Engineer: The target is a calmodulin-like protein from Hydroidolina: MADEIEKLFHEVDSSGDGKISLKELGVMFKRLGIKVKVDDVKKMIYEFDSDGNRQLNLAEFRELISSVISFDKSYNEAYEVFKTFDKDGSNTLSVDEIREACNLLPNKLSEEEVNEFVRKLDADGNGIIDFNEFAKAYASGV

The starting minibinder is: SRPEELLEEIKEAFKNTEDKEEVKELVKEMIEVVKQLQEPGISDGKRRELIIRLYKLTFKIFKRAKRAYKKGELSEKNFKIVLWIRVLISVVVS

Folding the sequences together gives this model.
């Protein structure tokens, strides 16, 4: 991974100045088949761009690529997890199904802990968690 | 802490698998990351670094859980427990 990231950095850095622009990142993600939204890429650059010029050095690029690769794997992972608990294939999980999943744990969560967890997953409060809501909570650590 | 307690339960789920020792080491690293995430005054950059590292570690656990489940070394119940702990950790640390 590290050797590939450094090679990729130098291929993308067409000017050779040790910096990569937002446009160069967008082209690179498309070439790699990594599914990212433009707004997500902008947010990542803003987080690492200390001088506001929207460019990344190698170290910043390495951290960004590691984050993006981890996010895509987490989205695919989230689908596999969701499918395991979505018994009827509805592409939704009910609040009751989430409570049952919490009850699998040997050290049971308190009712308050379960309620807080459900509240975080069921962001719109409609009692049904669709896959997009689940995937966001699953991957929000990035 | 609750996140550390949840992570310890992953080791128990894998106790009868050939991955037991590797999972033990992965959980040890994850607990260290969680401890650092709980330190007051960590920078946004350090927090992001720790979350990415936690992510890579949980992916390794997920791969081992799938392999052990397919081989019959991990029960369906324990497989679901490991998957659900991963979900809880993601929500708690975010």
């Amino acid at each position: 991974m590290a050797d590939e990231i450094e090679k990729l950095f130098h291929e993308v850095d067409s000017s050779g100045d040790g910096k990569i622009s937002l446009k160069e990142l967008g082209v690179m993600f498309k070439r790699l088949g990594i599914k990212v939204k433009v707004d997500d890429v902008k947010k990542m650059i803003y987080e690492f761009d200390s001088d506001g010029n929207r460019q990344l050095n190698l170290a910043e690029f390495r951290e960004l690529i590691s984050s993006v690769i981890s996010f895509d794997k987490s989205y695919n992972e989230a689908y596999e997890v969701f499918k395991t608990f979505d018994k009827d294939g509805s592409n939704t999980l009910s609040v009751d199904e989430i409570r049952e999943a919490c009850n699998l744990l040997p050290n049971k969560l308190s009712e308050e802990e379960v309620n807080e967890f459900v509240r975080k997953l069921d962001a719109d409060g409609n009692g049904i968690i669709d896959f997009n809501e689940f995937a966001k909570a699953y991957a929000s650590g990035v | 802490s609750r996140p550390e307690e949840l992570l310890e339960e992953i080791k128990e789920a894998f106790k009868n698998t050939e991955d037991k020792e590797e999972v033990k080491e992965l959980v040890k690293e994850m607990i260290e990351v969680v401890k650092q995430l709980q330190e007051p005054g960590i920078s946004d950059g350090k927090r992001r670094e720790l979350i990415i590292r936690l992510y890579k570690l949980t992916f390794k656990i997920f791969k081992r859980a799938k392999r052990a489940y397919k081989k019959g070394e991990l029960s369906e119940k324990n497989f679901k427990i490991v998957l659900w702990i991963r979900v809880l950790i993601s929500v708690v640390v975010s």

Analyst: All structures and binding outcomes here are computed predictions, not measurements.

Engineer: What does K80V do in the binder's fourth helix?

Analyst: The modelled interface deteriorates, so the start remains the working design. Binder K80 rests against target T84, F85 and L104, despite a like charge nearby on target K87. Valine may be too short to cover that patch, but the mutant has no reliable placement to confirm this.

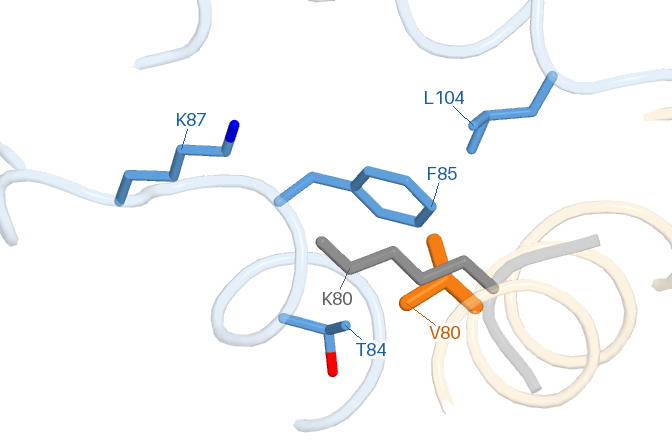
K80V overlaid on the earlier pose near target T84, F85, K87 and L104, with the old side chain gray, the new one orange and target residues blue. Here and below, any dashes link polar atoms that lie close in one sampled model; a bond that most other predictions lack is treated as absent in the text.

Engineer: And E49R, in helix 3?

Analyst: The modelled interface improves greatly, and this becomes the working design. The glutamate has no stable contact, whereas arginine brushes target F48 and E63, and binder R48 gains contact with target M44. Reversing the charge near acidic E63 probably turns repulsion into attraction.

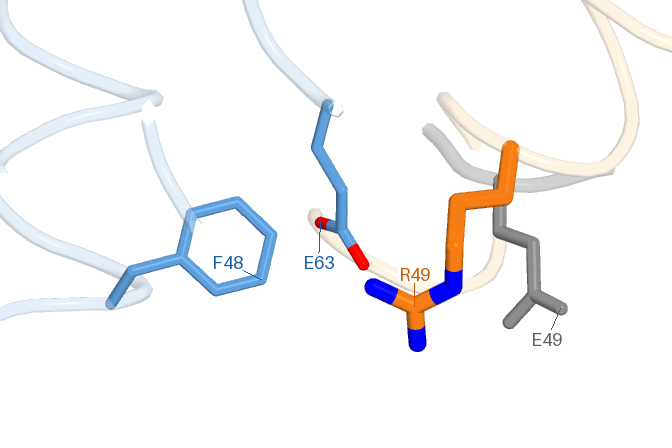
E49R beside target F48 and E63.

Engineer: How does R86L fare in helix 4?

Analyst: The modelled interface deteriorates sharply. Binder R86 forms a salt bridge with target E77, lies against target Y138 and hydrogen-bonds to its backbone. Leucine, shorter and nonpolar, keeps none of this, which likely explains the loss. Arginine stays.

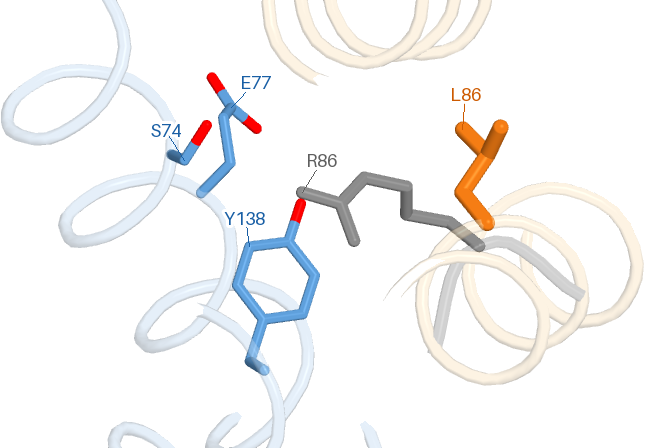
R86L with target S74, E77 and Y138.

Engineer: What about S94H, at the binder's C-terminus?

Analyst: With histidine, the modelled interface deteriorates. Serine only grazes target S140, while histidine lies against S140 and G141 and hydrogen-bonds to the G141 backbone. Those added contacts don't explain the outcome.

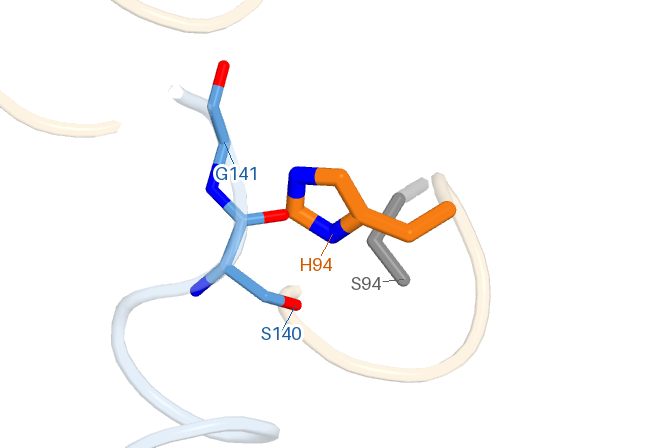
S94H near target S140 and G141.

Engineer: Suppose helix 4 takes V91K.

Analyst: The modelled interface deteriorates severely. Binder V91 nestles against target F117, K120 and L121. The mutant cannot be placed with confidence, but a positive charge plausibly suits neither the hydrophobic side chains nor the target's lysine.

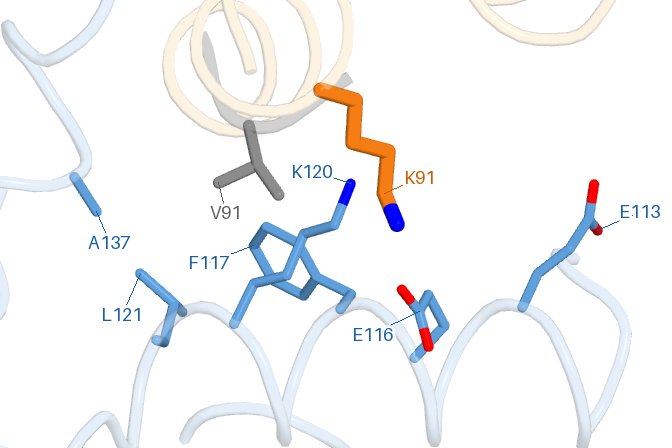
V91K overlaid on the earlier pose, among target residues including F117, K120 and L121.

Engineer: What happens with F59Y in helix 3?

Analyst: The modelled interface is essentially unchanged, so phenylalanine stays. It leans on target K73, while tyrosine lightly touches K73 and E77. Elsewhere, binder S90 gains a hydrogen bond to the target A137 backbone and binder R48 loses target M44. The added hydroxyl seems to bring no net benefit.

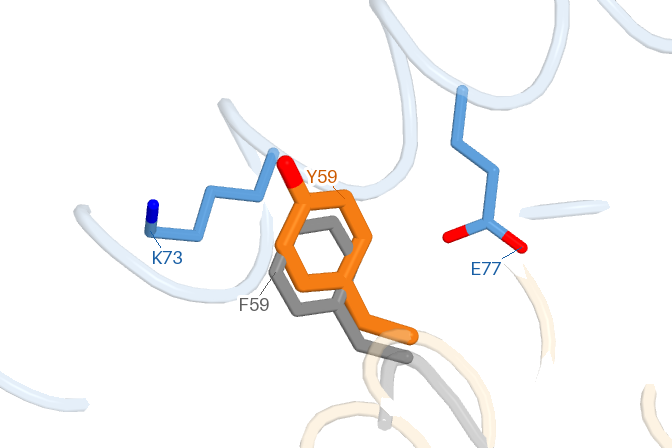
F59Y beside target K73 and E77.

Engineer: And Y55K/R86K, spanning helices 3 and 4?

Analyst: There is a large deterioration in the modelled interface. Binder Y55 normally covers target A139 and V142, and binder R86 engages target E77 and Y138. Lysines lack both the aromatic ring and arginine's branched hydrogen-bonding group. Either loss could matter, but the replacements come together and the mutant's position is uncertain.

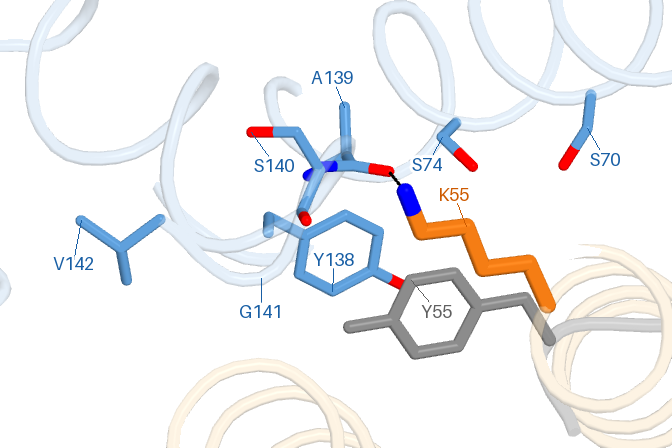
Y55K with surrounding target residues, including Y138, A139 and V142.

Engineer: Over in helix 1, what does E9W do?

Analyst: The modelled interface deteriorates. Glutamate contacts target P106 and hydrogen-bonds to both the backbone and side chain of target N107. Tryptophan keeps only P106, and the salt bridge from binder R86 to target E77 also disappears. This target loop appears better served by a hydrogen-bonding partner than by bulk.

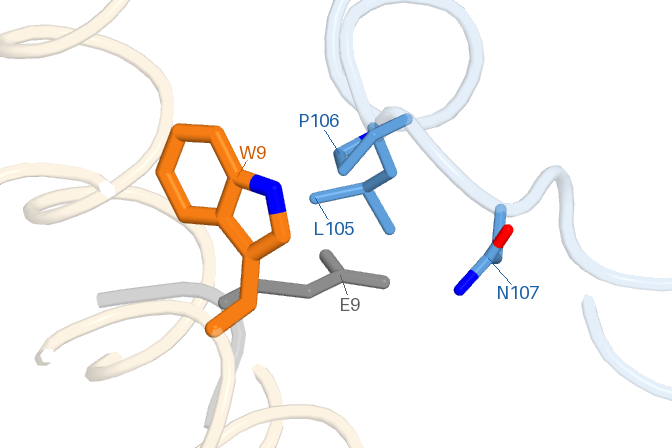
E9W next to target L105, P106 and N107.

Engineer: How about I52M in helix 3?

Analyst: That mutant's modelled interface deteriorates. Both side chains sit against target S67, but with methionine, binder R48 loses its salt bridge to target E47. Trading a branched side chain for a flexible one may disturb the neighboring turn of the helix.

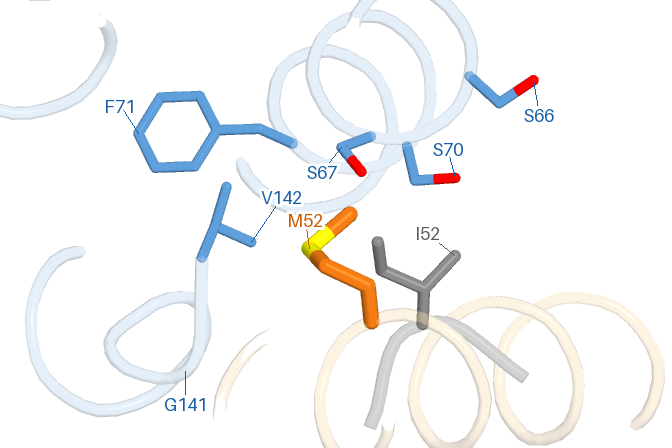
I52M among target residues including S66, S67 and S70.

Engineer: What comes of F59N/V87F, in helices 3 and 4?

Analyst: The modelled interface deteriorates greatly. In the working design, binder F59 meets target K73, and binder V87 fits against target F117, F134 and Y138. Asparagine removes a ring while phenylalanine may crowd the aromatic pocket. No dependable pose emerges, and this pair alone cannot apportion the blame.

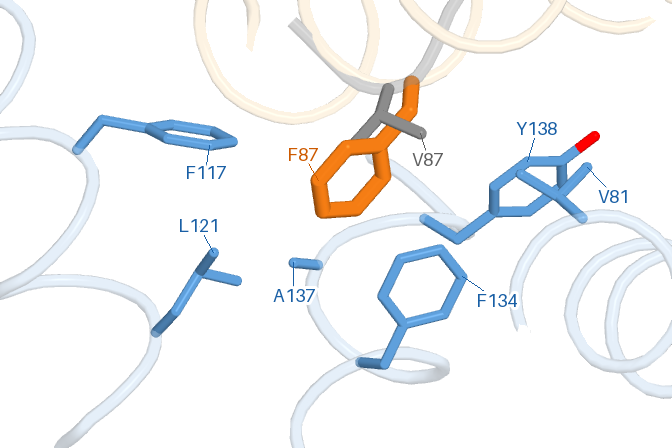
V87F from the paired mutant, near target F117, F134 and Y138.

Engineer: And F62Y in helix 3?

Analyst: The modelled interface deteriorates markedly. Phenylalanine lies along target E77 and E80. Tyrosine keeps E77 but trades packing against E80 for a hydrogen bond, and binder R86 loses its bond to the target Y138 backbone. Accommodating the hydroxyl may cost more than its new bond returns.

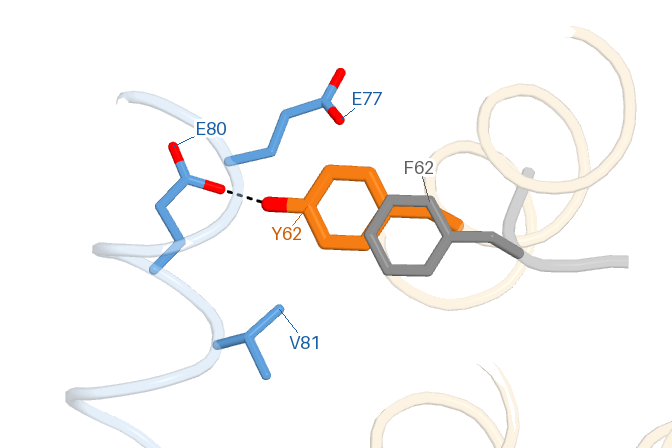
F62Y with target E77, E80 and V81.

Engineer: What does V92M do near the end of helix 4?

Analyst: The modelled interface improves, and M92 joins R49 in the working design. Valine has no lasting contact, while the longer methionine just reaches target L109. Binder S94 settles against target S140, and binder S90 shifts its hydrogen bond from the backbone of target Y138 to that of A137. The extra hydrophobic reach or these adjustments could be responsible.

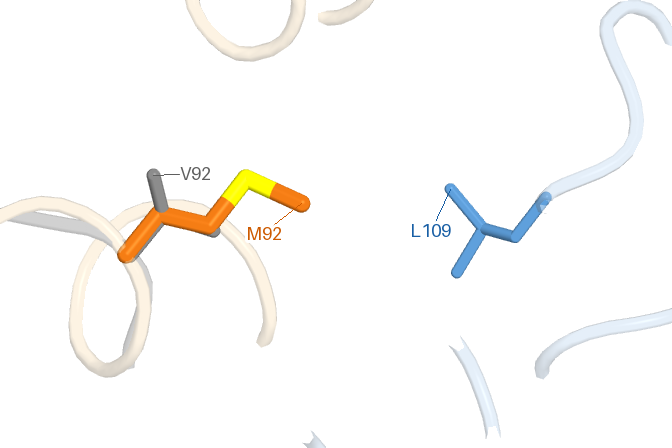
V92M beside target L109.

Engineer: What about F79S, earlier in that helix?

Analyst: The modelled interface deteriorates steeply. Binder F79 only skims target T84, too little to explain the result, and the mutant has no trustworthy pose. The ring may instead support the binder's own fold.

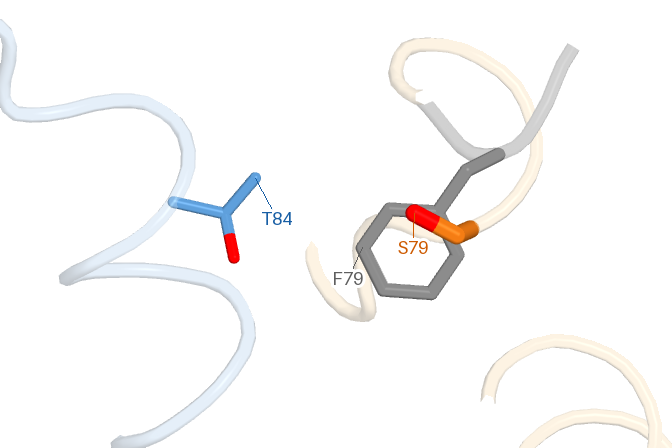
F79S overlaid on the earlier pose, near target T84.

Engineer: How does I51V/I52Q fare in helix 3?

Analyst: With that pair, the modelled interface deteriorates. Valine preserves the contact with target G141, but glutamine only brushes target S67 and G141, where isoleucine sits firmly on S67. Binder R48 also loses its hold on target V142. Looser packing is a plausible cause, though neither replacement is isolated.

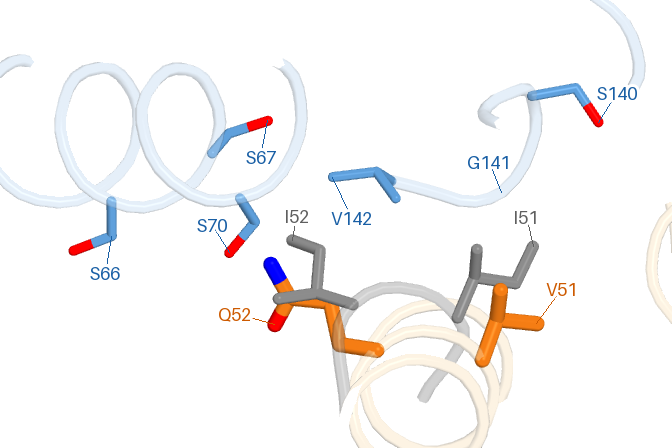
I51V/I52Q with target residues including S67, G141 and V142.

Engineer: And D44K/G45K, toward the start of helix 3?

Analyst: The modelled interface improves, and both lysines enter the working design. Neither original residue has a steady partner. Now binder K44 forms a salt bridge with target E47, binder K45 grazes target E63, and binder I52 adds contacts with target S66, S70 and V142. Positive charge probably complements this acidic region, but the credit belongs to the pair.

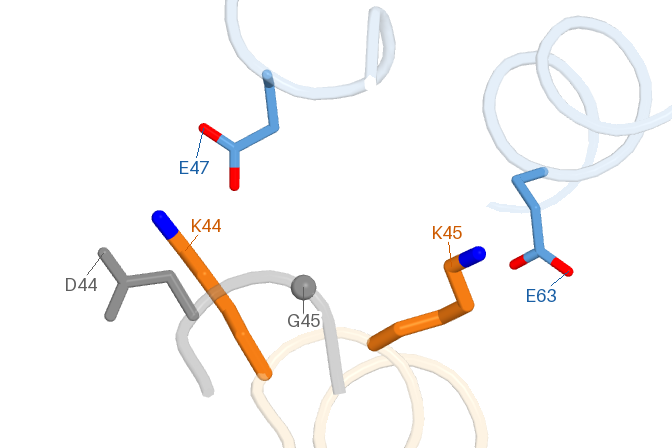
D44K/G45K near target E47 and E63.

Engineer: What happens with R48A, a turn further along?

Analyst: The modelled interface deteriorates heavily. Binder R48 pairs with target E47 and lies against target F48 and V142. Alanine reaches none of them, so both arginine's charge and its length seem valuable.

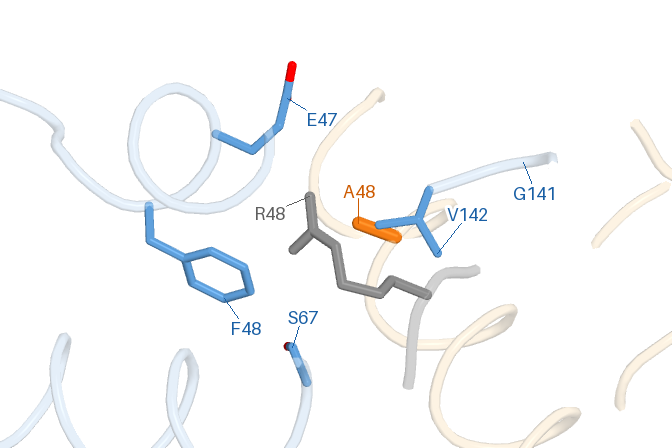
R48A among target residues including E47, F48 and V142.

Engineer: What does V87F do alone in helix 4?

Analyst: On its own, it makes the modelled interface deteriorate sharply. Phenylalanine keeps valine's contacts with target F117, F134 and Y138 and adds L121 and A137. However, binder I52 loses target S70 and V142, and binder K80 loses target L104. Despite other gains, the larger ring may shift how the binder sits.

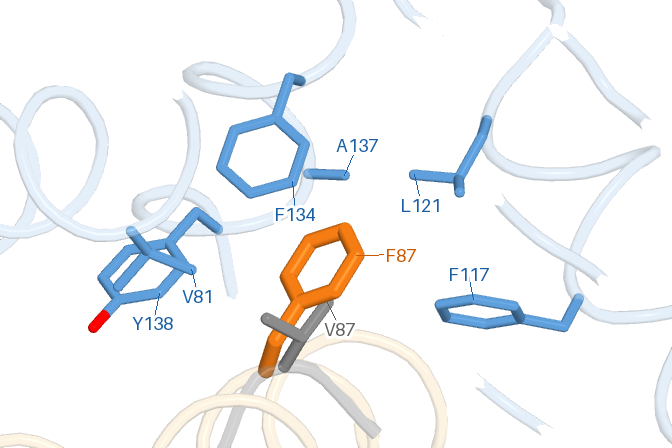
V87F with target residues including F117, L121, F134 and Y138.

Engineer: And K44R/V87L, in helices 3 and 4?

Analyst: The modelled interface deteriorates greatly. Lysine's salt bridge to target E47 gives way to a glancing contact from arginine. Leucine retains valine's aromatic partners and adds target A137. Crowding would agree with V87F, but the lost salt bridge could also contribute.

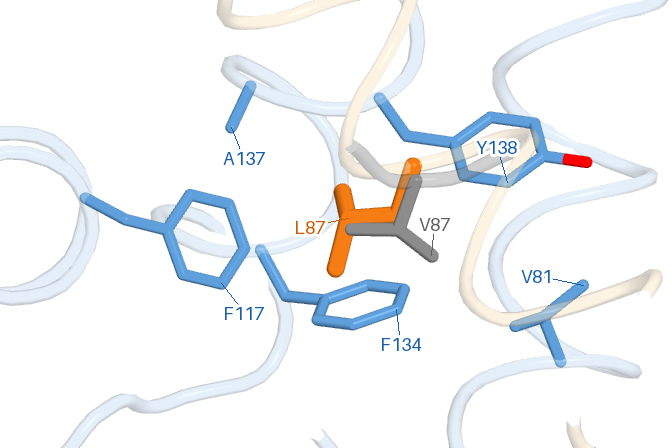
V87L beside target V81, F117, F134, A137 and Y138.

Engineer: Which design comes out best overall?

Analyst: The one carrying D44K/G45K/E49R/V92M. Its interface is confidently predicted and much improved over the start: SRPEELLEEIKEAFKNTEDKEEVKELVKEMIEVVKQLQEPGISKKKRRRLIIRLYKLTFKIFKRAKRAYKKGELSEKNFKIVLWIRVLISVMVS

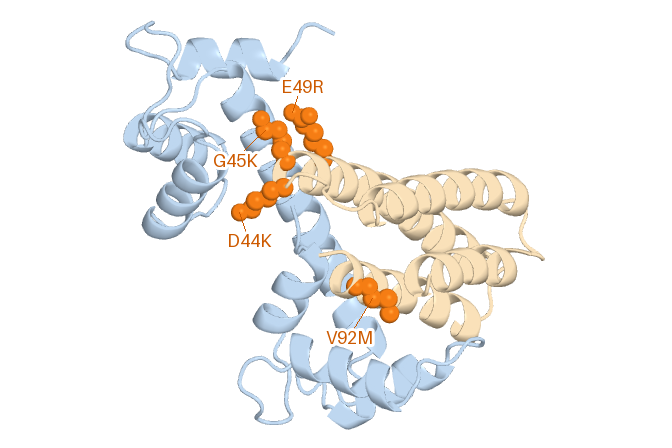
The whole final complex, with the target pale blue, the binder pale orange and side chains that differ from the start as orange spheres.

Engineer: So what does this target want from a binder?

Analyst: The predictions favor a hydrophobic face on helix 4. Binder L83, W84, V87, L88 and V91 cover the surface around target F85, F117, F134 and Y138, though the roles of L83, W84 and L88 rest on contacts alone. Compact valines are preferred at binder positions 87 and 91, and methionine at 92. Long side chains flank that face: binder K80 for packing, and R86 for hydrogen bonds to target S74 and the Y138 backbone.

On helix 3, they favor positive charge facing the target's acids, with binder K44 and R48 bridging to target E47 and, in the final complex, binder R49 to target E63. They also favor keeping binder I52 and the rings of Y55, F62 and F79, along with E9 in helix 1, while binder position 59 accepts phenylalanine or tyrosine.

The changes to avoid in the binder are extra bulk at 87, lysine at 91, a hydroxyl on F62, and short nonpolar replacements for R48, K80 or R86. As S94H and V87F show, more contacts need not mean better predicted binding.